User: An aspartate in a loop of GTP cyclohydrolase 1 from Clostridium perfringens marks this site, beside an acidic stretch of helix. How does my nanobody meet it?

Target: MIDKDKIREGMKLILEAIGEDINREGLIETPDRIARMYEEIFSGIGMNAKEHLSKTFEVHSNDLVLEKDITFYSMCEHHLVPFYGKVHIAYIPNGRVVGLSKLARCVEVYSKKPQLQERLTTEIADSIMEYLDAQGVMVVVEGEHMCMTMRGVRKPGAKTVTTTYRGKFLEDESLKNDVFRMISM

Starting nanobody: QVQLVETGGGLVQPGGSLRLSCTASGFTIDKGAFNWVRQAPGKGLEWLSRIGGVPGTTKYADSVKGRFTISRDNAKNTLYLQMNSLQPDDTAVYFCAREIYIPGQGYREIDSWGQGTQVTVSS

This is the structural model for those sequences.
């Protein structure tokens, strides 16, 4: 449970420390707004995707499933500024598949906390391996990082790409290449 | 402490049936996938059957397909292998094994084996 009172107090201190008047009209409600916002955007702390990934359907073919262009928003743990973009998830079923909304919920769970893009990528893959009994998983994350665009000289639209592979994707380069081609379609 | 204990082995005549049980302690059997594996005298391990998580699917080796049935009773925390039409070359020690995924490992692995139960098919 997020402690909104501590967040309000902390934000008042931060605003004072940067030299602002916490009583001016534009800032008087800011600590409370941030406390409510953090309750939403950090709602994934201590959570996993087990419940979402347990709602499965039987299938007769274990052909590869790809869900691409899943939008995500997260907070970089180094500075608590946003990074965001797209997640692509490929898995090879083992008799069961999950509804498309449940993969998006899985991404949401692991995004809504202080994160690294690399950790987000691996947590999604491991969650699917563990809770969906998948034969293999490949996760690709394309992220844009505001700590890079705000603080440094970067080309507009630059993206950081992270990938991870589990199970059959570790053994078969052609599967990886098939997924990258499917993502580009 | 994860433990698997097989029971139900014994001596049976050719064409007979046995049901093996594998009782779990230290975890609930609805987690992970489970395998039956056997080792005949002087031979290596032979994989027989797998049941996935709940709900899961079953898979069988060709050598036992149609004769053996894997099942799970979550209320009793017990895995079963029903063996029908047994022949002398089914004589072996039968093991149950848990297969899990640990985050970061890359693959699923067998993390626990039972001690085994002897099945002997002889006239």
């Amino acid at each position: 449970m997020i402690d909104k009172d501590k967040i309000r107090e902390g934000m008042k201190l931060i605003l004072e420390a940067i030299g602002e008047d916490i009583n001016r009209e534009g800032l008087i409600e800011t600590p409370d707004r941030i406390a409510r916002m953090y309750e939403e955007i950090f709602s994934g702390i201590g959570m996993n995707a087990k419940e979402h990934l347990s709602k499965t359907f039987e299938v007769h073919s274990n052909d590869l499933v790809l869900e691409k262009d899943i939008t995500f928003y997260s907070m970089c743990e180094h500075h608590l500024v946003p990074f965001y973009g797209k997640v692509h998830i490929a898995y090879i079923p083992n008799g069961r598949v999950v509804g498309l909304s449940k993969l998006a919920r899985c991404v949401e769970v692991y995004s809504k906390k202080p994160q690294l893009q690399e950790r987000l990528t691996t947590e999604i893959a491991d969650s699917i391996m563990e809770y969906l009994d998948a034969q293999g998983v490949m996760v690709v994350v394309e992220g844009e990082h505001m700590c890079m665009t705000m603080r440094g000289v970067r080309k507009p639209g630059a993206k950081t790409v992270t990938t991870t592979y589990r199970g059959k994707f570790l053994e078969d380069e052609s599967l990886k290449n098939d997924v990258f081609r499917m993502i580009s379609m | 402490q994860v433990q698997l204990v097989e029971t139900g082995g014994g001596l049976v005549q050719p064409g007979g049936s046995l049901r093996l049980s594998c009782t779990a302690s230290g975890f609930t059997i609805d987690k992970g996938a489970f395998n039956w594996v056997r080792q005949a005298p002087g031979k290596g391990l032979e994989w027989l059957s797998r049941i996935g998580g709940v709900p899961g699917t079953t898979k069988y080796a060709d050598s036992v397909k149609g004769r053996f049935t894997i099942s799970r009773d979550n209320a009793k925390n017990t895995l079963y292998l029903q063996m029908n039409s047994l022949q002398p070359d089914d004589t072996a020690v039968y093991f149950c094994a848990r297969e899990i995924y640990i985050p970061g490992q890359g693959y699923r692995e067998i993390d626990s084996w039972g001690q085994g139960t002897q099945v002997t098919v002889s006239s």

Advisor: All structures and outcomes here come from a structural model, so they are plausible predictions that remain unverified. Numbering each chain sequentially, that aspartate is Asp133, which forms salt bridges with binder Arg50 and Arg108. The binder's CDR3 also lies against target Asp126, Met129 and Glu130.

User: The first step makes G52A, P55T and T57N in CDR2, whose old residues graze target Asp133, Arg96 and Asn94/Gly95 respectively. It adds R108F, replacing an arginine on target Met129 and Asp133. Does this improve binding, or is it a liability?

Advisor: It improves predicted binding and becomes the incumbent, the design that edits build on. Ala52 rests on target Asp133, Thr55 on Leu132 and Phe108 on Glu130, while Asn57 hydrogen-bonds to the target's Asn94 backbone. Binder Asp30 and Val54 also engage target Lys50. Closer packing may outweigh the lost salt bridge, though no substitution is isolated.

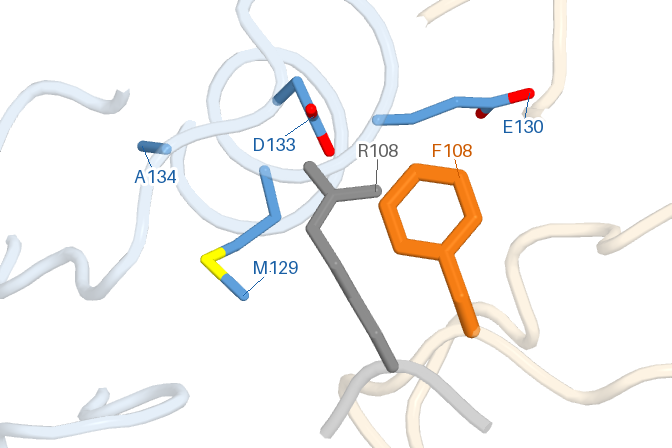
R108F beside target Met129, Glu130 and Asp133, with the old side chain gray, the new orange and the target blue. In every panel, a dashed line is a polar contact in that particular model; only those that persist from model to model count as bonds in the text.

User: In CDR1, Lys31 brushes target Lys50, and Phe34 has no steady contact. How's binding affected by K31S with F34M?

Advisor: It isn't, really, in the model, so the incumbent stays. Binder Asp30 loses its salt bridge to target Lys50, perhaps offset by new CDR3 contacts.

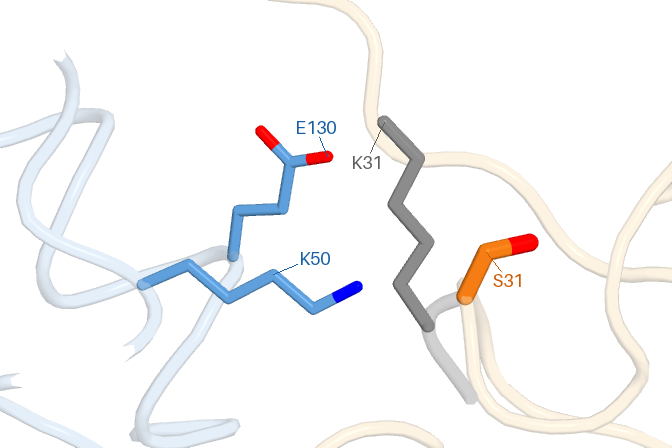
K31S near target Lys50 and Glu130.

User: Explain what Q105T, at a CDR3 position with no lasting target contact, does to binding.

Advisor: It enhances predicted binding and is kept. Thr105 also lacks a partner, but Tyr101 regains its hydrogen bond to target Arg166, Pro103 its packing on target Asp126, and Gly106 its backbone bond to target Gly167. The branched threonine may steady the loop.

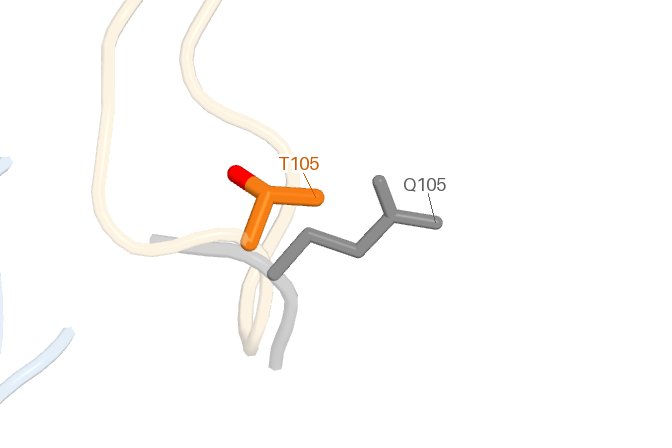
Q105T, with no target residue close enough to draw.

User: Binder Arg50 pairs with target Asp133, and Asn57 lies along target Asn94 to Arg96. Assume R50K and N57W are introduced. Is binding predicted to drop?

Advisor: Yes, sharply, and no reliable pose emerges. Lysine may not reproduce arginine's reach, or tryptophan may crowd the target loop.

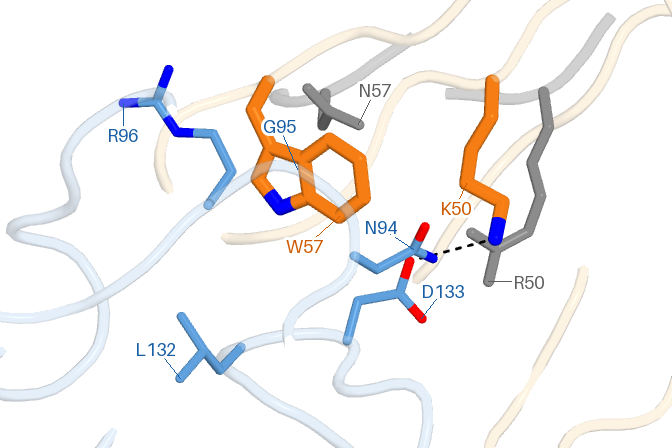
N57W and R50K near target Asn94, Arg96 and Asp133.

User: Binder Asp30 and Val54 touch target Lys50, Ala52 touches target Asp133, and Tyr107 covers target Gly167, Leu170 and Glu171. Do D30W, A52Y, V54S and Y107T together improve binding, or are they a liability?

Advisor: They're a serious predicted liability, leaving the pose uncertain. Added bulk at binder positions 30 and 52, or lost packing at 54 and 107, could be responsible.

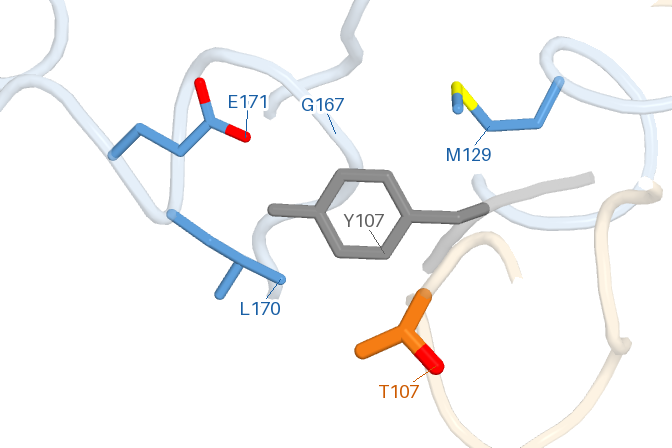
Y107T near target Gly167, Leu170 and Glu171.

User: How's binding affected by K31S, G32A, V54T and T105S? Of the old residues, only Val54 makes firm contact, with target Lys50, Ser54 and Tyr131.

Advisor: Hardly at all, by prediction, and none is kept. Thr54 holds the same partners, probably because it shares valine's shape.

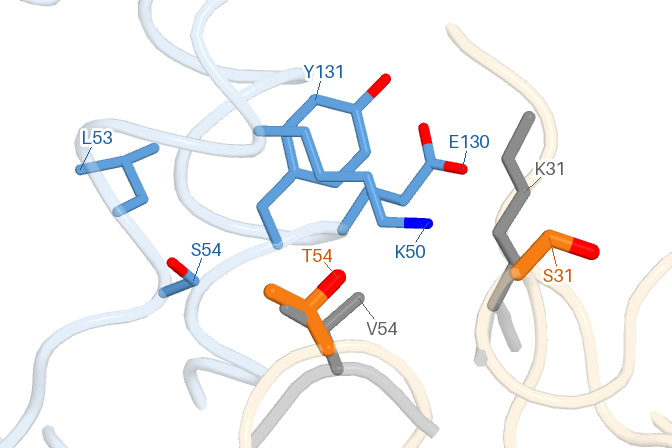
V54T and K31S near target Lys50, Ser54 and Tyr131.

User: Binder Tyr107 hydrogen-bonds to target Gly167 and Glu171, while Phe108 leans on target Glu130 and Asp133. Explain what Y107K with F108D does.

Advisor: The pair greatly impairs modelled binding, with no dependable pose. Likely causes are the loss of two aromatic rings and a negative charge facing an acidic surface.

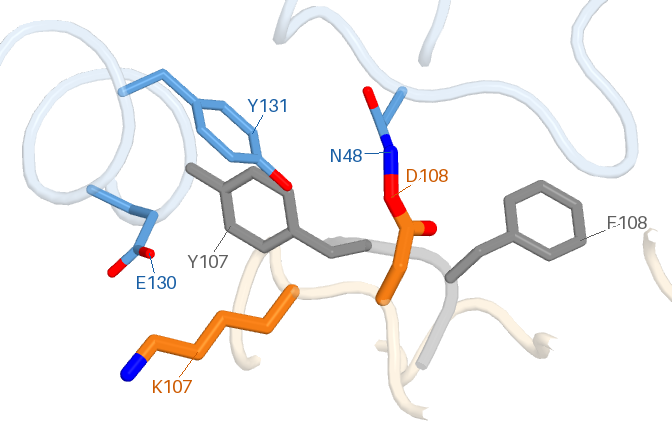
Y107K and F108D near target Asn48, Glu130 and Tyr131, with the old binder overlaid on the new pose.

User: Assume G53A is introduced, where CDR2 has no steady contact. Is binding predicted to drop?

Advisor: No, it's predicted to stay level, so glycine remains. Ala53 finds no partner and its methyl seems simply tolerated, although binder Lys31 gains a salt bridge to target Glu130.

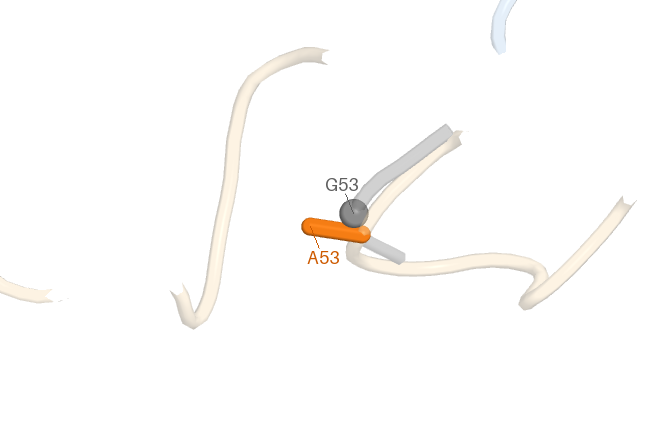
G53A, with no target residue close enough to draw.

User: F34M changes a noncontacting residue, and F108Y adds a hydroxyl to the ring on target Glu130 and Asp133. Improvement or liability?

Advisor: A predicted liability. Tyr108 hydrogen-bonds to target Asp133 and the Met129 and Glu130 backbone, but binder Tyr107 loses its hydrogen bonds and Asp30 its salt bridge. Accommodating the hydroxyl may shift the binder, though F34M could contribute.

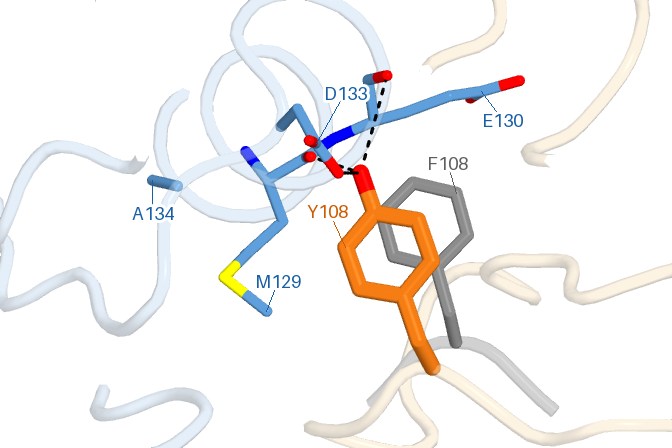
F108Y beside target Met129, Glu130 and Asp133.

User: Binder Asn57 and Lys59 bond to target Asn94, while Pro103 and Gly104 meet target Asp126. How's binding affected by N57T, K59S, P103H and G104E?

Advisor: Very negatively, in the model. His103 hydrogen-bonds to target Asp126 and Glu130, but the bonds to target Asn94 vanish, as does the backbone bond from binder position 104. Those losses probably dominate.

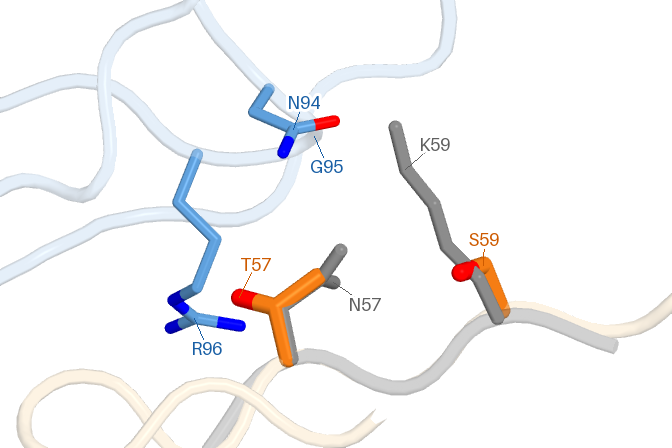
N57T and K59S near target Asn94, Gly95 and Arg96.

User: Explain what K31W, T55L, Y101R and P103R do. Binder Lys31 skims the target, Thr55 touches target Leu132, and Tyr101 and Pro103 share target Asp126.

Advisor: They severely impair predicted binding, and the placement is unreliable. Arginines might seem suited to an acidic helix, but charge may not replace the fit of two rings. The other enlarged side chains could also interfere.

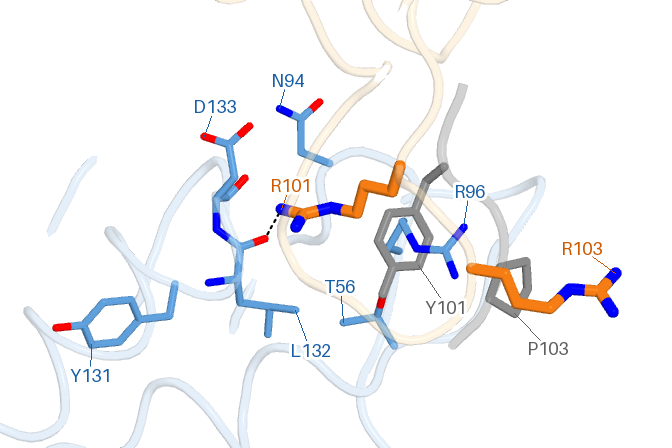
Y101R and P103R near target Asn94, Arg96 and Asp133, with the old binder overlaid on the new pose.

User: Assume D30Q, N57Y, Y101S and F108H, replacing residues on target Lys50, Asn94, Asp126 and Glu130 respectively. Is binding predicted to drop?

Advisor: Yes, steeply, with no trustworthy pose. Contacts in all three CDRs are altered at once, so no single substitution can be blamed.

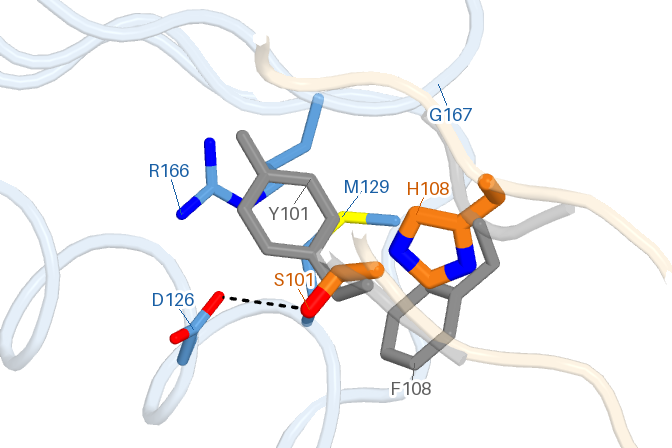
Y101S and F108H near target Asp126, Met129 and Arg166, with the old binder overlaid on the new pose.

User: Does K31S alone, removing a lysine that grazes target Lys50 and Glu130, help or hurt?

Advisor: Neither; it's computed as neutral and isn't kept. Ser31 still brushes target Lys50. The CDR3 contacts gained with Q105T disappear without evident cost, so they may not fully explain that earlier gain.

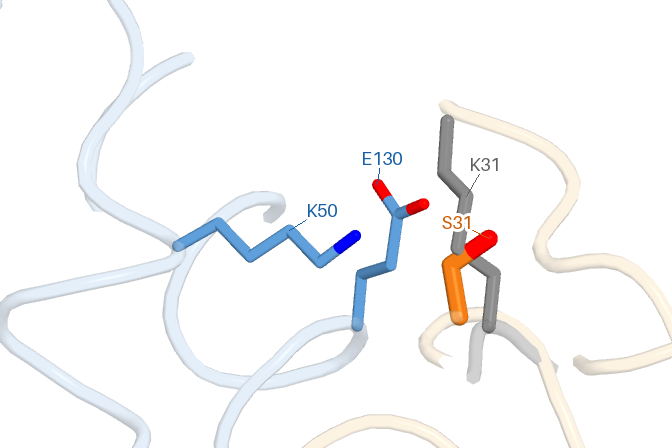
K31S near target Lys50 and Glu130.

User: Binder Arg50 bridges to target Asp133, and Tyr101 bonds to target Asp126 and Arg166 while covering the helix. How's binding affected by R50L with Y101N?

Advisor: Very negatively, by prediction, and the pose is unresolved. Leucine cannot form the salt bridge and asparagine lacks the ring's surface; either loss may matter.

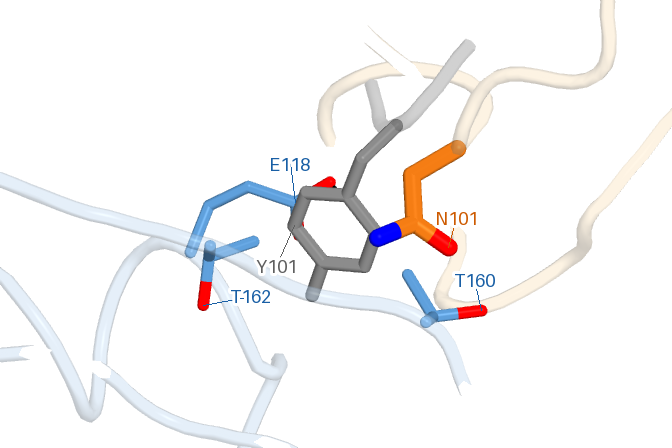
Y101N near target Glu118, Thr160 and Thr162, with the old binder overlaid on the new pose.

User: Explain what K31S does together with G104S, which replaces a glycine whose backbone bonds to target Asp126.

Advisor: The pair enhances predicted binding and gives a new incumbent. Since K31S alone is neutral, G104S appears to make the difference, at least in this pairing. The contacts don't explain why: Ser104 has no steady partner, and binder Tyr107 loses its bond to target Gly167.

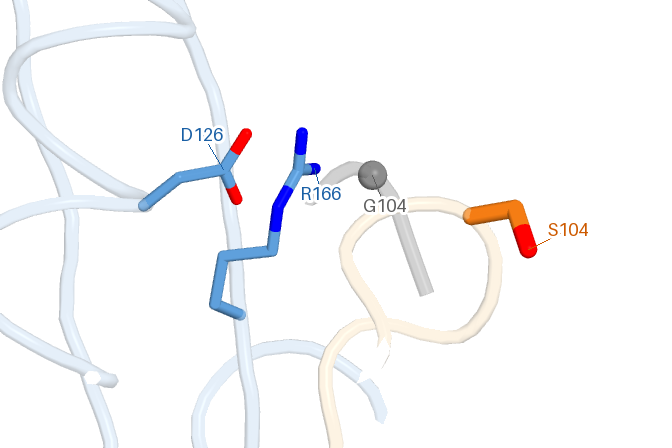
G104S near target Asp126 and Arg166.

User: Assume S104P replaces that partnerless serine. Is binding predicted to drop?

Advisor: Yes, it's predicted to drop. Pro104 gains no contact, while binder Tyr101, Pro103 and Gly106 let go of target Arg166, Asp126 and Gly167 respectively. Proline's constrained backbone probably reshapes the loop.

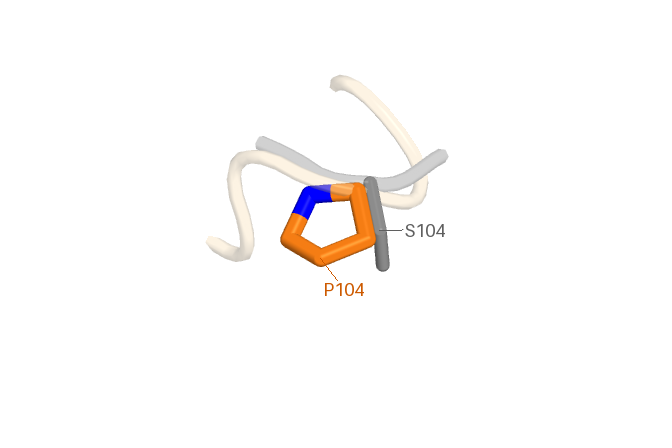
S104P, with no target residue close enough to draw.

User: Binder Thr55 rests on target Leu132, and Asn57 bonds to target Asn94. Is T55V with N57T an improvement or a liability?

Advisor: A large predicted liability. Val55 moves to target Ser54, Thr56 and Arg96, while Thr57 keeps only target Arg96. The missing Asn94 backbone bond, also lost in the other N57T step, is a plausible cause.

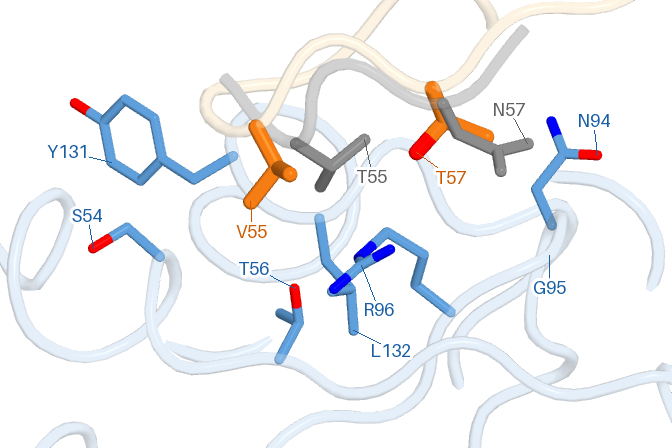
T55V and N57T near target Thr56, Asn94, Arg96 and Leu132.

User: Which design comes out best?

Advisor: The incumbent carrying K31S, G52A, P55T, T57N, G104S, Q105T and R108F. It is predicted to bind far better than the start, with a confidently modelled interface.

Its sequence: QVQLVETGGGLVQPGGSLRLSCTASGFTIDSGAFNWVRQAPGKGLEWLSRIAGVTGNTKYADSVKGRFTISRDNAKNTLYLQMNSLQPDDTAVYFCAREIYIPSTGYFEIDSWGQGTQVTVSS

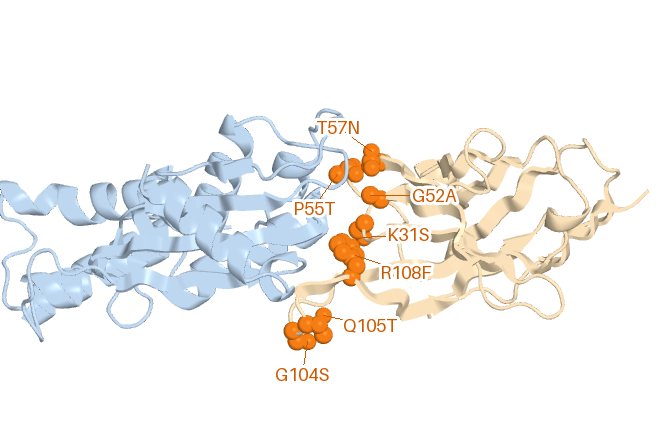
The final complex, with the target pale blue, the binder pale orange and substituted side chains as orange spheres.

User: What does this target want from a binder?

Advisor: In CDR3, the predictions favor aromatic rings: Tyr101 on target Asp126, Met129 and Glu130, Tyr107 on target Leu170 and Glu171, and Phe108 on target Met129, Glu130 and Asp133. Between them, they favor small polar residues at binder positions 104 and 105.

In CDR2, they favor Arg50 and a small Ala52 against target Asp133, valine or threonine at 54 against target Tyr131, Thr55 on target Leu132, and Asn57 and Lys59 hydrogen-bonding to target Asn94. In CDR1, acidic Asp30 complements target Lys50.

They disfavor proline at binder position 104 and, on the evidence of combined substitutions only, bulky additions to CDR2, replacing Arg50 or Asn57, and trading CDR3's aromatic rings for charged or small side chains.